The starting design was a 64-residue minibinder with a four-stranded sheet and two helices. Its target was signal peptidase I from Actinomycetes, and the model could not settle on how the two sat together.

Target sequence: MAWWIRVTVRGHSMSPTLHDGQRLVARRLRRHPRRGDVIVFRVPDDELPHRIKRVAAVAGDPLPDWLAPALPGLSHVPPGHVAVVGDNPRSQDSRQLGLVDCRDVLGRVPGT

Starting design: MELKIKKDKDGTTIYVKDGKRELAKAFIDKNGEVTSFKYLRIVQKDPEITKLFFSAIKLVKESQ

This is the structural model for those sequences.
Amino acid sequence: MAWWIRVTVRGHSMSPTLHDGQRLVARRLRRHPRRGDVIVFRVPDDELPHRIKRVAAVAGDPLPDWLAPALPGLSHVPPGHVAVVGDNPRSQDSRQLGLVDCRDVLGRVPGT
Amino acid sequence: MELKIKKDKDGTTIYVKDGKRELAKAFIDKNGEVTSFKYLRIVQKDPEITKLFFSAIKLVKESQ
Repeated sequence: MAWWIRVTVRGHSMSPTLHDGQRLVARRLRRHPRRGDVIVFRVPDDELPHRIKRVAAVAGDPLPDWLAPALPGLSHVPPGHVAVVGDNPRSQDSRQLGLVDCRDVLGRVPGT
Repeated sequence: MELKIKKDKDGTTIYVKDGKRELAKAFIDKNGEVTSFKYLRIVQKDPEITKLFFSAIKLVKESQ
């Protein structure tokens, strides 16, 4: 598999960090995503081939307060998953997208 | 879709299945910790099944 993937930003969820139509190269992760990483990931059965969001919480972290009511019974981000958020305050996050399975992560956007 | 709960000596597994297809899974160990987790979008988009899945997790944890 390649070390890098070419990605075109679609939509405004990462505004102002990334803009609609921006072409960038994401680096394939060789580690688990870390809090603050901007990741490119698949959402199975979604209309878009990928989405780009910032990691808000990683496995073992307490669920963020804004997410916890949507996932009753969980107190912490479960193994193999991360919670995500867009940099745009109006964007979708894990409340709508769910927890992201790390196996669906295609890469990380460098320098973000 | 159907919810299934399987207890064994090491903990409890909660599944959401559609035939042979596993759509969600949570393993709760003897300490009440979720140590394995799967939660596909098809389940996430179904409010009734999502509610049942997380309610089952909560009940299993409280029974520890």

Every gain, loss and tie described here, like every structure, was computed rather than measured.

## Candidate 1: F37L

F37L, in the binder's fourth strand, left predicted binding unchanged. Unlike the starting phenylalanine, the leucine could be placed: it lay against target P78 and made a backbone hydrogen bond to H81. Those contacts brought no advantage, and the starting design remained the incumbent.

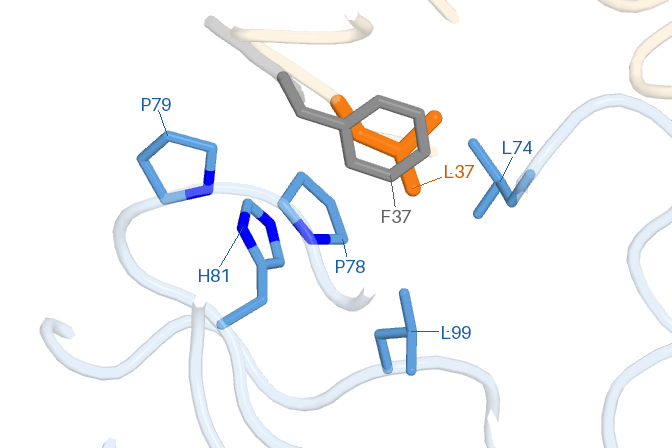
F37L near target L74, P78 and H81, with the old side chain gray, the new one orange and target residues blue. The close-ups each come from a single predicted structure, whose polar contacts are dashed; the text goes by what most predictions agree on, which may be fewer bonds.

## Candidate 2: Q44F and F54L

Pairing Q44F in the first helix with F54L in the second also left predicted binding about level. F44 rested on target L71 and the stretch from R95 to G98, while L54 met L71, P72 and L74. Both suited these largely nonpolar surroundings, but neither was kept.

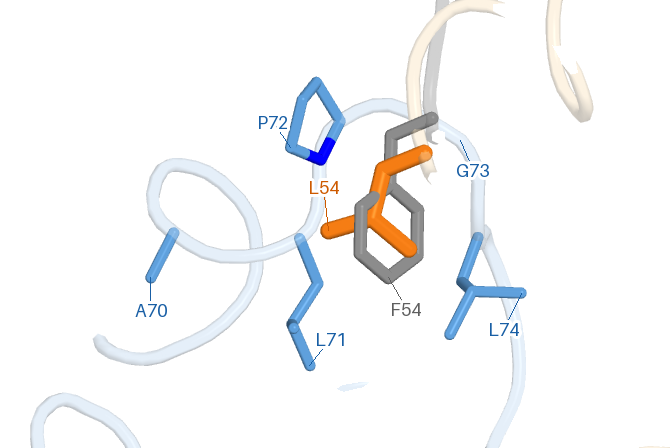
F54L beside target L71, P72 and L74.

## Candidate 3: K61R

With K61R, predicted binding was essentially unchanged. The arginine, in the second helix, hydrogen-bonded to target S75 and the backbone of G73. Lysine can donate hydrogen bonds too, which may explain the tie.

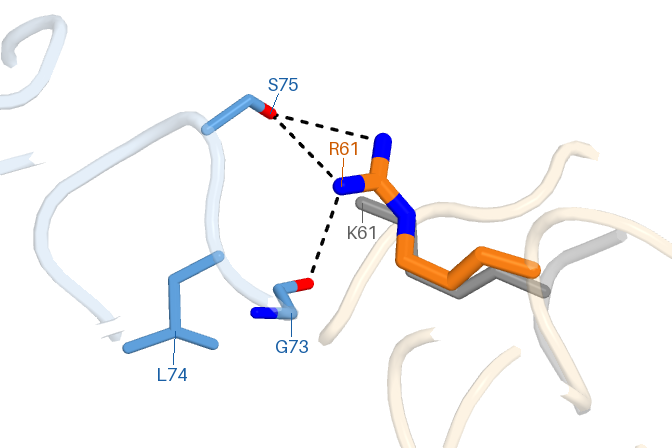
K61R near target G73, L74 and S75.

## Candidate 4: R41E and F54D

The candidate carrying R41E and F54D was expected to be a weaker binder. It reversed a charge in the first helix and replaced a ring with an acid in the second. Its placement was uncertain, so no contact could be blamed.

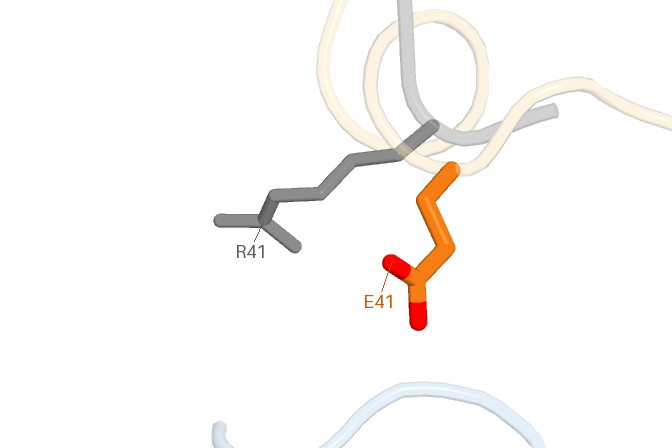
R41E, with the old binder overlaid on the new pose and no target residue close enough to draw.

## Candidate 5: F54R

F54R reduced predicted binding. No reliable pose emerged, but a charge would plausibly fit poorly among the target leucines and proline that L54 had reached in candidate 2.

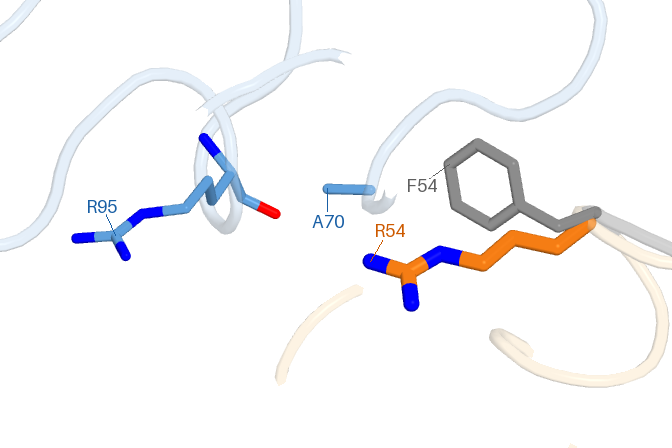
F54R near target A70 and R95, with the old binder overlaid on the new pose.

## Candidate 6: F54Q

F54Q likewise gave a weaker predicted binder, again without a dependable pose. Glutamine is polar but neutral, suggesting that the trouble at this position went beyond charge to the loss of hydrophobic surface.

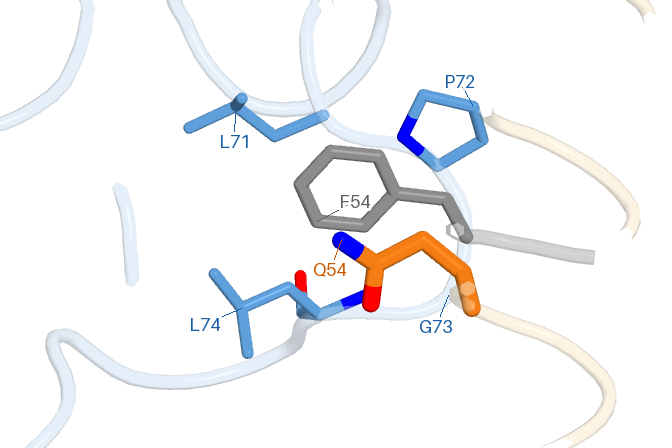
F54Q beside target L71, P72 and L74.

## Candidate 7: F37S

Predicted binding was reduced by F37S. The binder's placement stayed unresolved, though leucine had been tolerated here, so serine was probably too small or too polar to stand in for the ring.

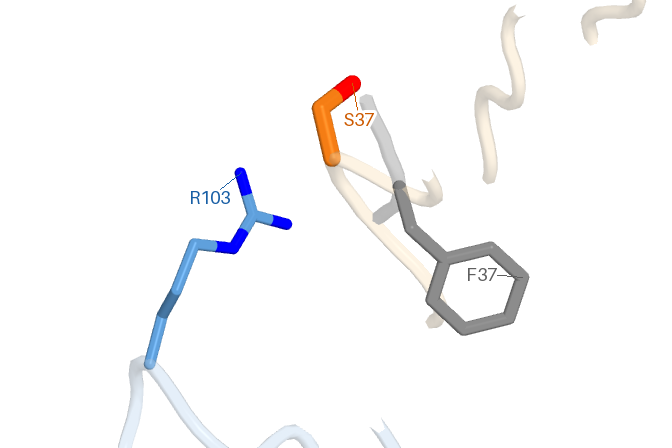
F37S near target R103, with the old binder overlaid on the new pose.

## Candidate 8: Y39S

Y39S, in the fourth strand, made no appreciable difference to predicted binding. Neither version docked convincingly, so the tie revealed little about the tyrosine's role.

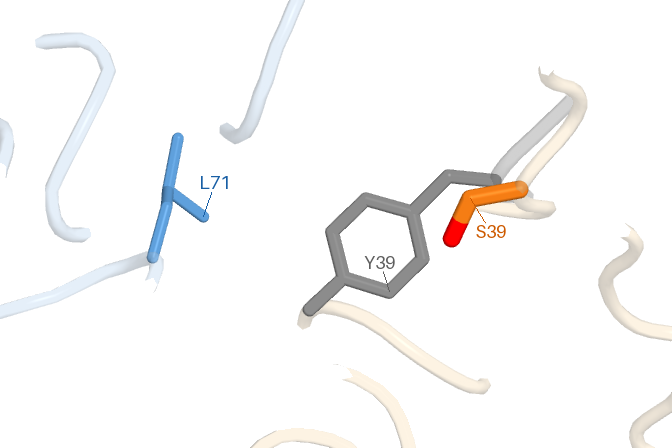
Y39S near target L71.

## Candidate 9: K38Q

K38Q improved predicted binding and became the incumbent. The binder now had a defined pose, although this fourth-strand glutamine made no consistent contact of its own. It lay near target H81 and R103, so removing a positive charge may have eased repulsion, but the contacts did not establish that.

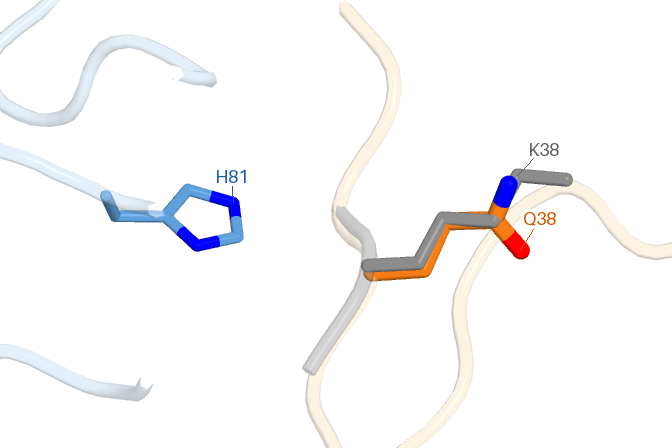
K38Q near target H81.

## Candidate 10: T50K and I57L

Together, T50K and I57L in the second helix gave a stronger predicted binder, and both were carried forward. Where T50 had made no lasting contact, the longer lysine hydrogen-bonded to the backbone of target A70. L57 kept the isoleucine's contact with target G73 and added L74.

Elsewhere, binder Y39 gained a hydrogen bond to the target's L99 backbone and K61 one to S75, while F37 left L99 and K45 lost its bond to the D45 backbone. The credit could not be divided between the substitutions.

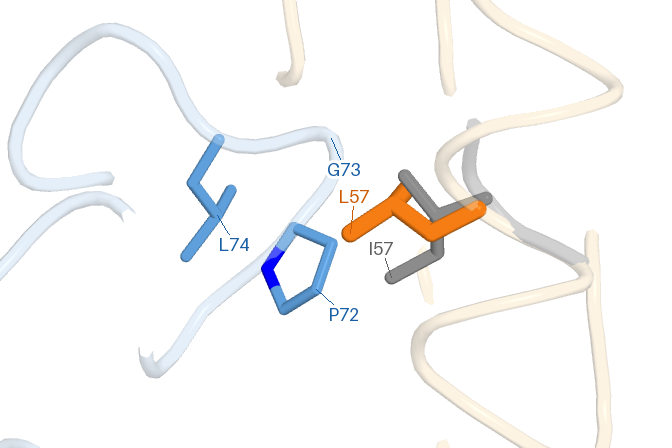
I57L beside target P72, G73 and L74.

## Candidate 11: Q38N and F54I

Q38N with F54I sharply reduced predicted binding, and the defined pose was lost. Q38 had grazed target H81 and R103, and F54 had covered L71, P72 and L74. Asparagine's shorter reach, isoleucine's branched shape or both could have been responsible.

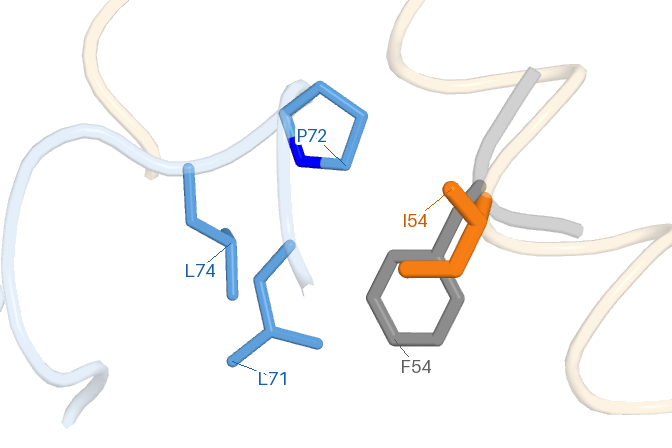
F54I beside target L71, P72 and L74.

## Candidate 12: Q44Y

Q44Y was expected to bind more weakly than the incumbent. The glutamine had touched target G98 and hydrogen-bonded to the R95 backbone. Tyrosine added contact with L71 and L97 but gave up that bond, apparently an unfavorable trade.

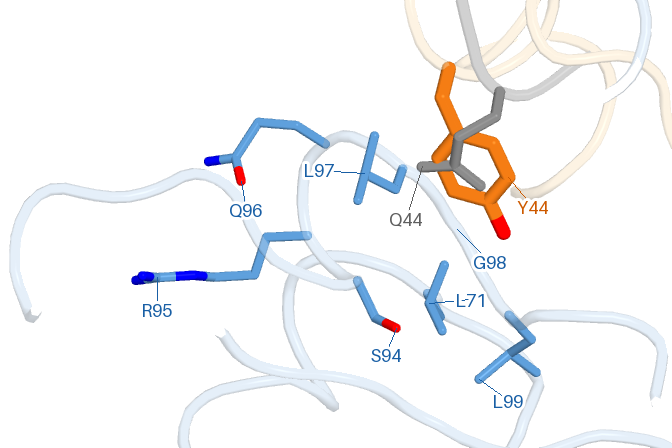
Q44Y among target L71, R95, L97 and G98.

## Candidate 13: R41K

Despite preserving the charge, R41K reduced predicted binding. Arginine had leaned on target V43. Lysine did too, adding contacts with D45 and a salt bridge to D46, but it also came near the positively charged target R51. That repulsion may have offset the gains.

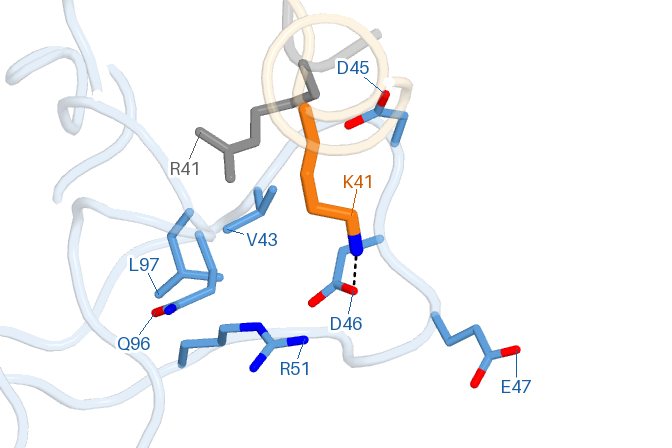
R41K near target V43, D45, D46 and R51.

## Candidate 14: Q38L

With Q38L, predicted binding was greatly reduced. Leucine lost the glutamine's light touch on target H81 and R103. Although F37 and L40 gained contacts, binder Y39 and K50 lost their hydrogen bonds to the target backbone, and Q44 left G98. A nonpolar residue beside this polar patch seemed to shift the wider interface.

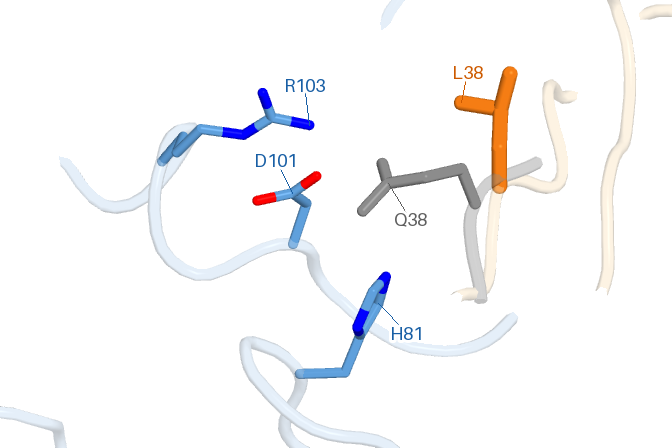
Q38L near target H81, D101 and R103.

## Candidate 15: F37M and R41S

Combining F37M and R41S produced a weaker predicted binder. Methionine retained target L74 and P78 but exchanged the ring's packing against H81 for a backbone hydrogen bond. Serine left target V43 and bonded to the P44 backbone. Binder E33 found target S75 and H76, while L57 came away from G73 and L74, a possible cost attributable to either substitution.

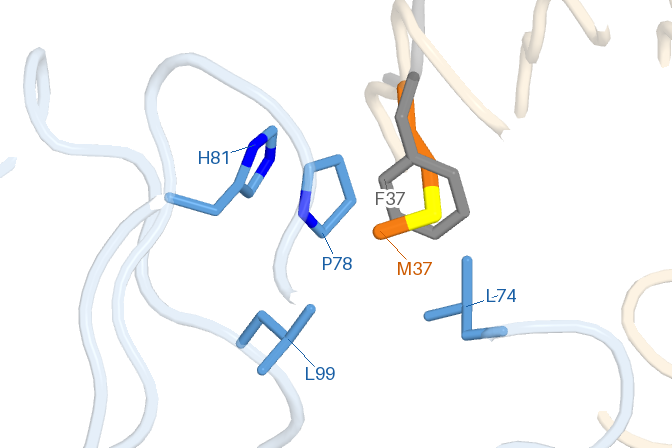
F37M near target L74, P78 and H81.

## Candidate 16: K25H

K25H greatly improved predicted binding and became the new incumbent. Neither lysine nor histidine at this third-strand position held any contact with the target. However, binder F37 regained target L99, and Q38 formed a hydrogen bond to D101. The effect was presumably indirect, perhaps through the seating of the sheet.

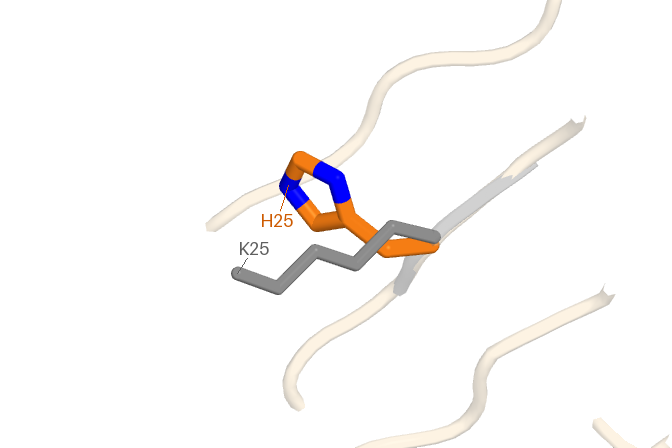
K25H, with no target residue close enough to draw.

## Candidate 17: T12I and R41L

T12I plus R41L was expected to be a much weaker binder. Position 12, in the second strand, stayed clear of the target. L41 kept target V43 and added D46 and L97, but binder Q38 lost its bond to D101 and Q44 slipped off L97. Setting leucine against an aspartate may have hurt, though it was not tested alone.

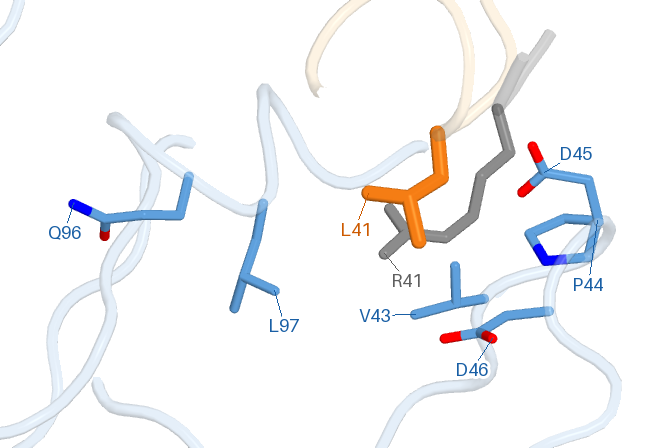
R41L near target V43, D46 and L97.

## Candidate 18: R41L and Q44Y

Predicted binding fell steeply with R41L and Q44Y. L41 left target V43 and only brushed P44 and L97. Y44 kept L97 and G98, added L71 and R95, and swapped the glutamine's hydrogen bond to the Q96 backbone for bonds to the S94 and R95 backbone. The richer contacts did not account for the decline.

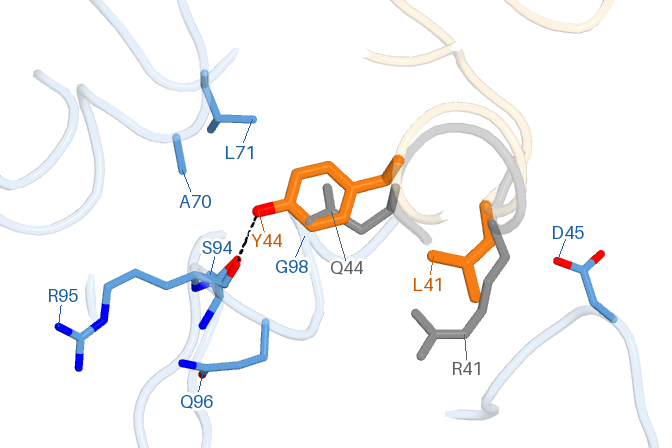
Q44Y and R41L near target D45, L71, S94, R95 and G98.

## The final design and the target's preferences

Candidate 16 was the best overall, carrying K25H, K38Q, T50K and I57L. It had a confidently modelled interface and was expected to be a much stronger binder than the start.

Final design: MELKIKKDKDGTTIYVKDGKRELAHAFIDKNGEVTSFQYLRIVQKDPEIKKLFFSALKLVKESQ

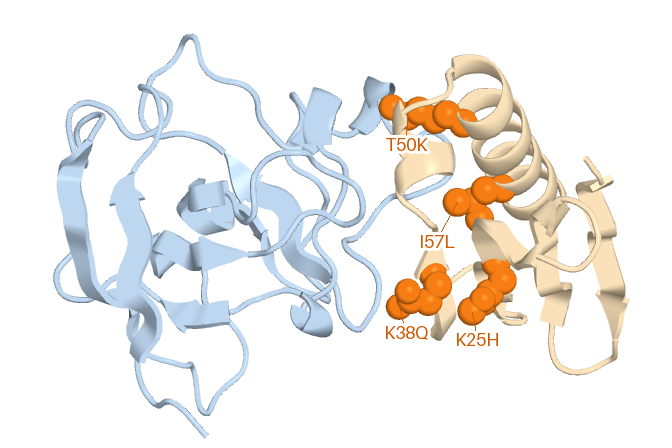
The whole final complex, with the target pale blue, the binder pale orange and side chains that differ from the start as orange spheres.

The predictions favored hydrophobic cover for the target's L71 to L74 loop, supplied by binder V34, F54 and L57, with F37 bridging L74, P78, H81 and L99. Phenylalanine served at 37 and 54, and leucine looked tolerable early on. Serine at 37 and polar or charged residues at 54 were disfavored.

Around that core, the predictions favored polar side chains with enough reach to hydrogen-bond. Binder Q38 met target D101 and R103, while Y39, Q44 and K50 bonded to the backbone of L99, Q96 and A70 respectively. K61 reached target S75, and K58 lay along P72. Arginine remained preferred at 41, against target V43: every candidate replacing it fared worse, although only lysine was tested alone.

Finally, the predictions favored histidine at 25, away from the interface, and argued against lysine or leucine at 38 and tyrosine at 44, even where that larger ring touched more of the target.